Engineer: The target is an HTH TetR-type domain-containing protein, and the site is a group of helices with their adjoining loops. The binder is a nanobody, numbered sequentially along its chain.

Target: MRAGLTTERVVRAGAELADEVGFDRVTVSEVARRFDVKVASLYSHVKSSQDLKIRIALFALEELAERVADALAGRAGKDALAAYANAYRDYARQHPGRADAARTRLDHETALASAGVRHSEMTRAILRGYDLAEPEQTHAVRLLGGVFQGYVSLEMSGSFSHSAPDPEVSWARVLDALDALLRNWPTDPAR

Starting nanobody: QVQLVESGGGMVQPGGSLRLSCAASGFTISDYVMSWVRRAPGKGPEWVSYIEPGDGRTIYADSVKGRFTISRDNAKNTLYLQMNSLKPEDTALYYCARLGDYGLIFLHYWGQGTQVTVSS

Folding the sequences together gives this model.
């Protein structure tokens, strides 16, 4: 890459590097080396390696939102749940560094400026199928996030490689179980 | 169902004041981070201010510090934005937002917005 670098190109290169070497290893210096440019050229686009990492996280959230939106196309309930879950799993397998980046802790103002609105709309599409009121919606969202992240993280680390059945089979059974749980959400003991 | 309804926008001269309101239903506003976000014509969203649950710690964007005040009335389940010393640059559609957790799955809610126009 030569004169005429754009911030978008820098961030995309950082995302690609994250997939190759791990998100935790991405720095401005490494991106500069990959592009065969001076580090100073990159600093006109990003303020620090931490700034670059935040921008990669935002890029990954937007890219994932596009993937999920395509998969959701008019679905509700279990179909929407499965579409969202499968899109996330596929993204993480194809782009492990970006998936890690998407889990970056964002401060409130950064989160508000992120693709979070799109993700929220898609989360509501899933929840429409299950008739949950607050605070149960918040609890359910935390459950889903924990299961999706945990399963995929363990799968990608090789944790399921020494046993049958194939993790693909287990993933399908997990989605069935989550659907059943959401449809039969545990009631408040005070009910 | 969660709903956020903004009101109080309007046209005002530079140096004037407005108070925006956001009536919330379907949840308790003091349990969540509540925020004001604005979108000027042809621009992306810009956060303005937020108020944290519990103690109600407030944080403001540099562009509005000292001029805007975020507050809430828990009894009315209503969020407010007092805007003083308004400038033409404050012209925007102002949204009330409830932030969900960050991470893999987001559940943020937004209102439809209320227009603020600052002009002579």

Analyst: Every structure and binding effect here comes from computational prediction, not laboratory measurement. Initially, the binder's CDR3 loop makes most contacts. Its L104, I105, F106 and L107 lie against the helices, while its R98 and D101 form salt bridges with target E134 and R142.

Engineer: If we make Y50->L and F106->Y in the binder, do we lose affinity?

Analyst: No, predicted affinity is about the same. Tyrosine keeps phenylalanine's contacts with target L61, G116 and H119 and adds S120, while leucine only grazes target H108, where the old ring rested. The starting design remains the incumbent, our best so far.

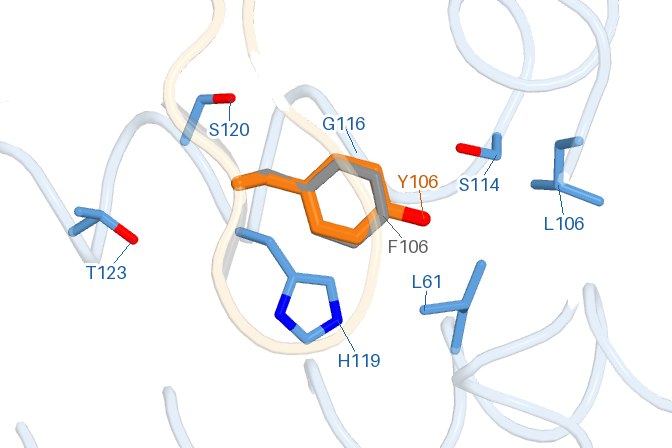
F106->Y near target L61, G116, H119 and S120, with the old side chain gray, the new orange and target residues blue. The close-ups each come from a single predicted structure, whose polar contacts are dashed; the description keeps to bonds found in a majority of the models.

Engineer: Are Y32->H and F106->P likely to make the binder stickier?

Analyst: No, binding is predicted to be essentially unchanged. Binder position 32 gives up only marginal contacts. Proline loses target L61 but preserves the backbone hydrogen bond to T123, suggesting that an aromatic ring is optional here.

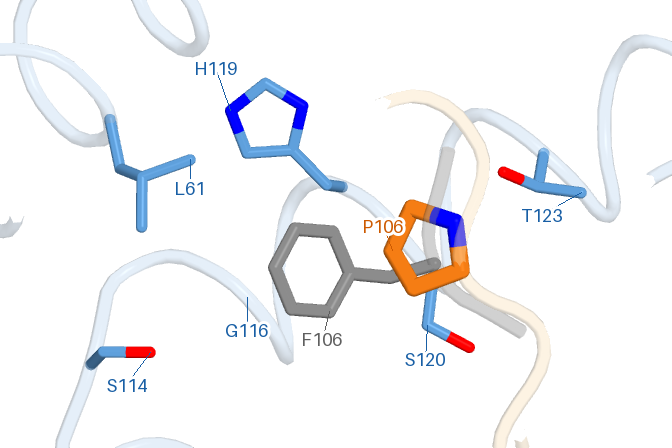
F106->P near target L61, H119, S120 and T123.

Engineer: How should the variant with L99->N, I105->H and L107->S rank against the incumbent?

Analyst: Below it in predicted binding, with no reliable placement on the target. The old side chains covered nonpolar target residues, including L112, V141 and L144. Polar replacements plausibly suit these poorly, though their effects cannot be separated.

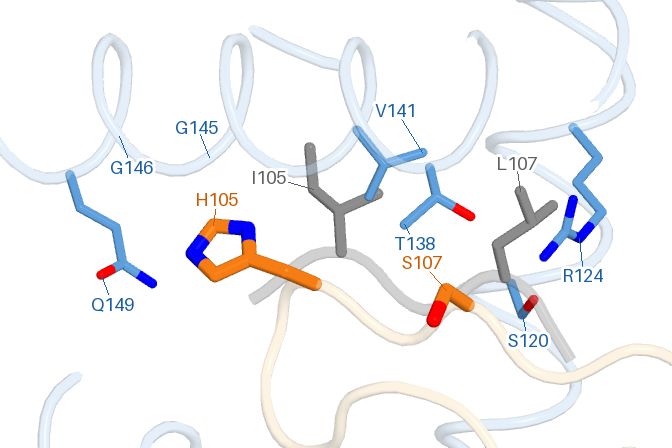
I105->H and L107->S near target R124, V141 and G145.

Engineer: Is the variant with Y32->S and H108->Y better, worse or the same?

Analyst: About the same, as modelled. The new tyrosine trades contact with target G116 for L112 and S120. Its hydrogen bonds to target S120 and R124 use the backbone, which may explain why they survive the substitution.

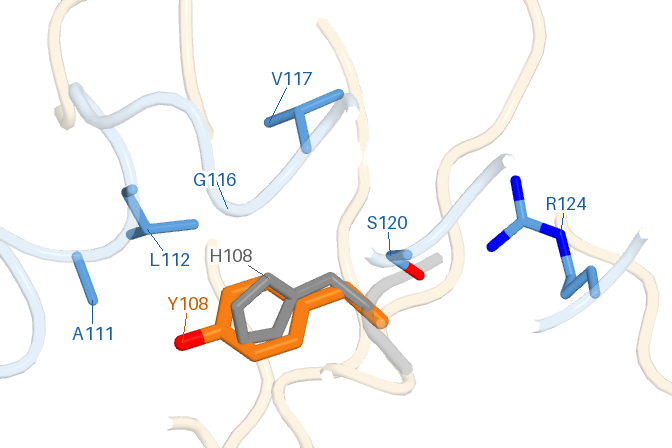
Binder H108->Y near target L112, G116, S120 and R124.

Engineer: Does binding get worse or better with S35->N and F106->W?

Analyst: Better, the prediction says, so both carry forward. In CDR1, asparagine settles against target L112, which serine hardly reached. The broader tryptophan ring retains target L61, G116 and H119 while adding A111 and S120. Fuller packing at either position could explain the gain.

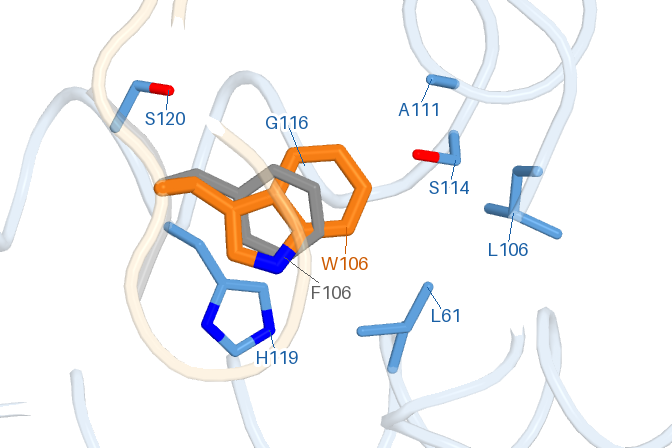
F106->W near target L61, A111, G116, H119 and S120.

Engineer: If we make W106->T and L107->S, do we lose affinity?

Analyst: Yes, predicted affinity falls sharply, and no dependable complex emerges. Tryptophan covered the patch around target H119, and leucine touched target R124, Q137 and V141. Two small polar side chains probably cannot replace that much packing.

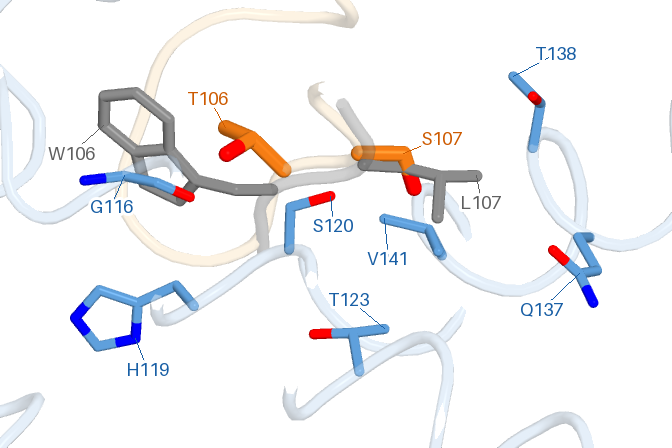
W106->T and L107->S near target H119, T123, Q137 and V141.

Engineer: Are L99->V and Y109->H likely to make it stickier?

Analyst: No, it is expected to be far less sticky. Binder L99 touched target H108 and L112, while binder Y109 lay against target R124 and hydrogen-bonded to Q137. Shorter replacements might fall short of these partners, but the variant's placement is too uncertain to tell.

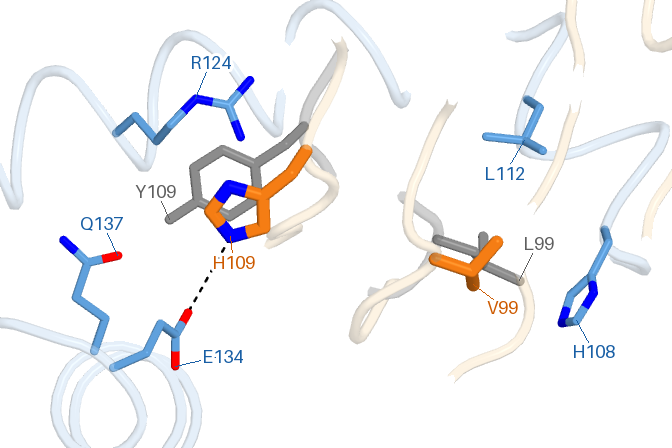
Y109->H and L99->V near target H108, L112, R124 and Q137.

Engineer: Where does the variant with Y102->I and W106->S rank?

Analyst: Below the incumbent in computed binding, without a trustworthy bound structure. Isoleucine lacks the hydroxyl that likely let tyrosine hydrogen-bond to the backbone of target L106, and serine offers little of tryptophan's surface. Either loss could matter.

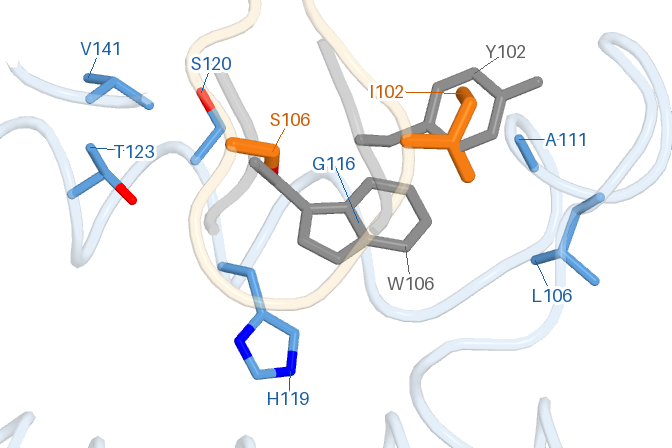
W106->S and Y102->I near target L106, A111 and H119.

Engineer: Is the variant with I105->L and W106->R better, worse or the same?

Analyst: Better in predicted binding, and it becomes the incumbent. Leucine stays against target Y84, L144 and F148. Arginine keeps only target L61 and the backbone bond to T123, while binder Y32 gains hydrogen bonds to target E134 and T138. Both substituted positions lose contacts, so local packing does not explain the improvement.

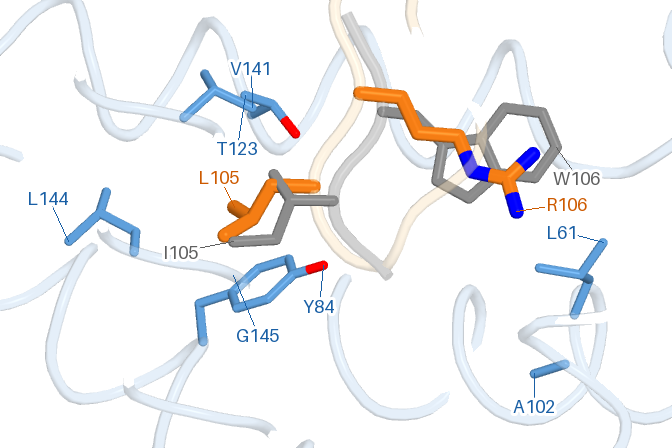
W106->R and I105->L near target L61, Y84, T123 and L144.

Engineer: Does binding get worse or better with Y50->L and L104->M?

Analyst: Worse, by prediction. Binder position 50 still touches target H108. Methionine preserves the backbone bond to target Y84 but loses Q149, and binder Y32 loses its hydrogen bonds. Branched leucine may fit position 104 better, although neither substitution is tested alone.

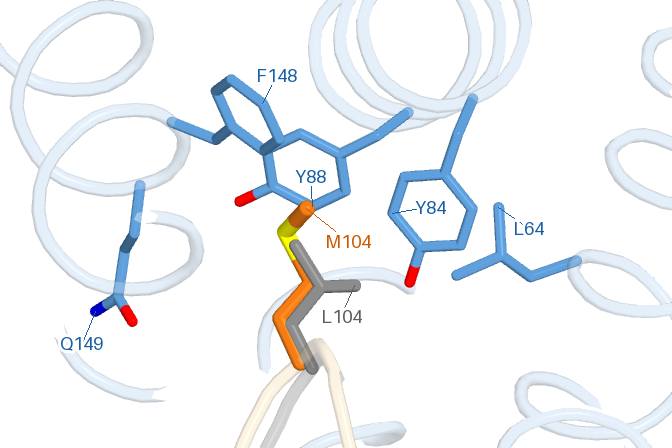
L104->M near target Y84, Y88, F148 and Q149.

Engineer: If we make R106->W, L107->W and H108->F, do we lose affinity?

Analyst: No, we gain predicted affinity, and all three carry forward. Binder W106 recovers its broad patch around target H119. Binder W107 keeps leucine's partners, adding target R124 and a hydrogen bond to E134. Binder F108 reaches target L112 with both backbone bonds intact. Together, the rings probably bury more surface.

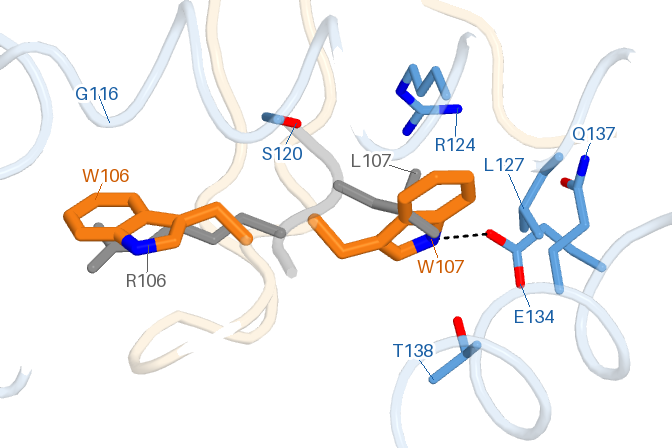
L107->W and R106->W near target G116, S120, R124 and E134.

Engineer: Are L99->H and W106->N likely to make it stickier?

Analyst: No, far less sticky in the prediction, with no convincing bound arrangement. Leucine rested on target H108 and L112, and tryptophan on a patch including target L61 and A111. More polar side chains may be costly to bury there.

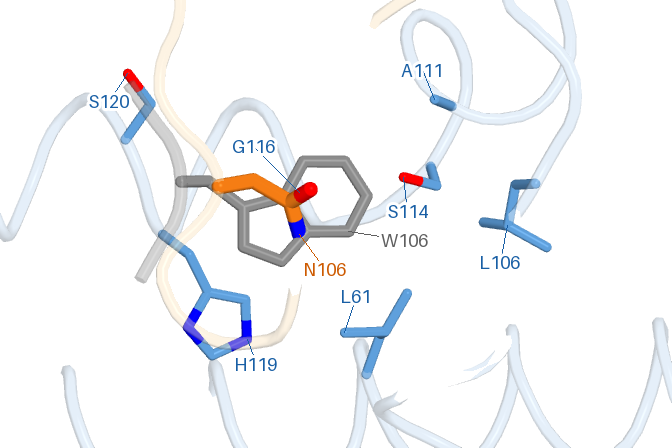
W106->N near target L61, A111, G116 and H119.

Engineer: How should the variant with W107->P and F108->H rank?

Analyst: Far below the incumbent in predicted binding, with its placement unresolved. Earlier incumbents carried histidine at 108, so suspicion falls on proline. It removes the ring that met target R124 and E134, and may distort the backbone between hydrogen-bonding neighbours.

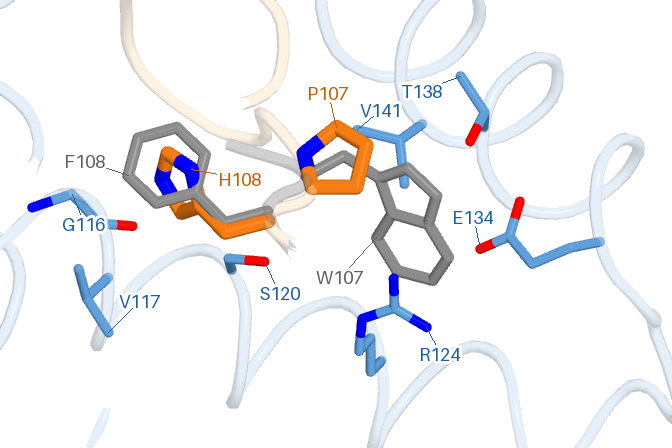
F108->H and W107->P near target S120, R124, E134 and V141.

Engineer: Is the variant with L105->M and W107->E better, worse or the same?

Analyst: Better, as modelled, making it the incumbent. Flexible methionine keeps target Y84, L144, G145 and F148. Glutamate hydrogen-bonds to target T138 and still touches V141, but sits near the likewise negative E134. Binder R98 regains its salt bridge to that residue, perhaps offsetting the repulsion.

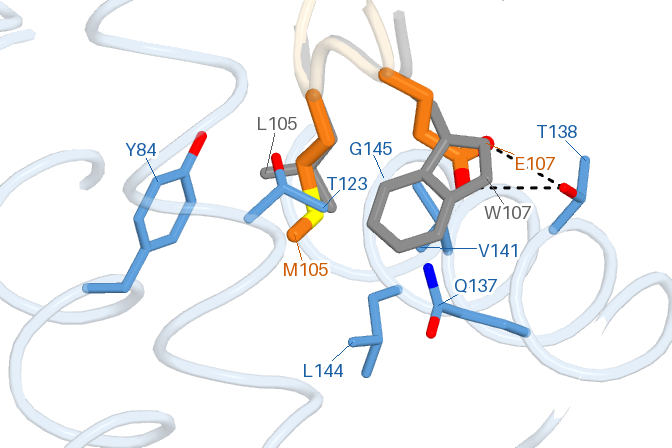
W107->E and L105->M near target Y84, T138, V141 and L144.

Engineer: Does binding get worse or better with Y50->F and L99->K?

Analyst: It is predicted to get worse. Phenylalanine makes fuller contact with target H108, but lysine keeps only that same histidine and loses target L112. A charged side chain is plausibly a poor substitute for leucine beside this nonpolar residue.

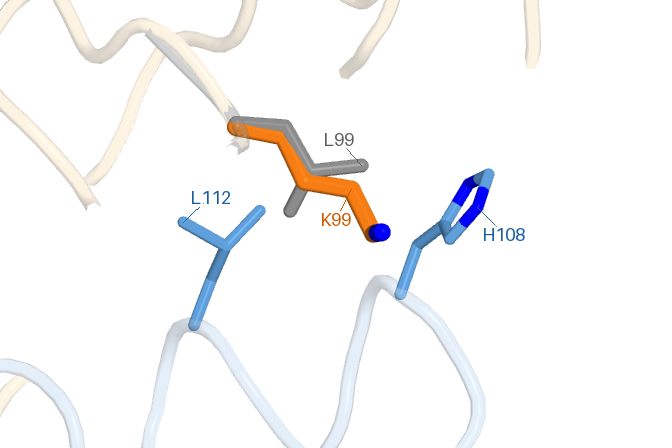
L99->K near target H108 and L112.

Engineer: If we make L99->I and W106->L, do we lose affinity?

Analyst: Yes, computed affinity drops steeply, and the binder finds no clear position. Both replacements are hydrophobic, so shape may matter. Isoleucine branches closer to the backbone than the leucine that met target L112, and leucine offers less surface than tryptophan around target H119.

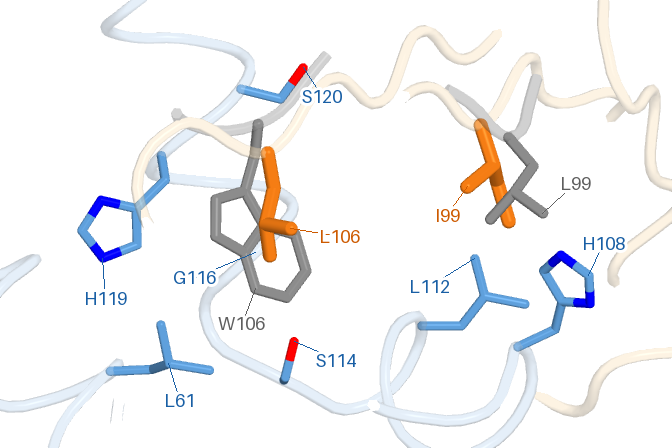
W106->L and L99->I near target L61, H108, L112 and H119.

Engineer: Which design is best overall?

Analyst: The incumbent carrying S35->N, I105->M, F106->W, L107->E and H108->F relative to the start. It is predicted to bind far better than the original, with a confidently modelled interface.

Final nanobody: QVQLVESGGGMVQPGGSLRLSCAASGFTISDYVMNWVRRAPGKGPEWVSYIEPGDGRTIYADSVKGRFTISRDNAKNTLYLQMNSLKPEDTALYYCARLGDYGLMWEFYWGQGTQVTVSS

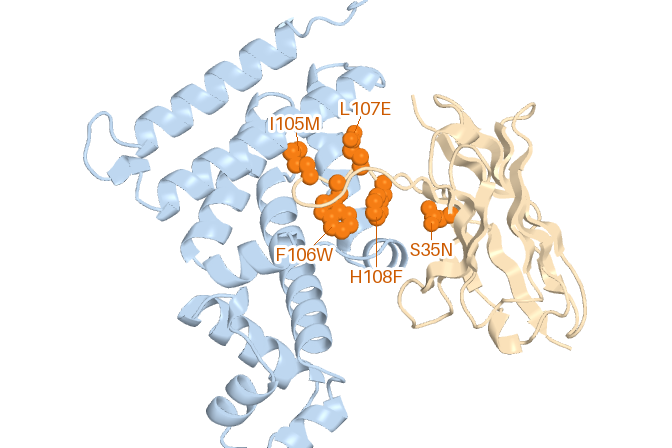
The final complex, with the target pale blue, the binder pale orange and side chains that differ from the start as orange spheres.

Engineer: What does this target want from a binder?

Analyst: The predictions favor a CDR3 that combines nonpolar packing with backbone hydrogen bonds from binder positions 104, 106 and 108 to target Y84, T123, S120 and R124. On the binder, they favor leucine at 99 and 104, methionine or leucine at 105, tryptophan at 106 and a ring at 108. Position 106 also accommodates arginine, tyrosine or proline, and 107 takes leucine, tryptophan or a hydrogen-bonding glutamate. Around these, the best design keeps the salt bridges of R98 and D101, the tyrosines at 102 and 109, and N35 against target L112.

They disfavor replacing binder L99, since every variant that does so ranks lower, and they weigh against small polar residues at 106 and serine or proline at 107. Because the substitutions always come in groups, each preference at a single position remains an inference.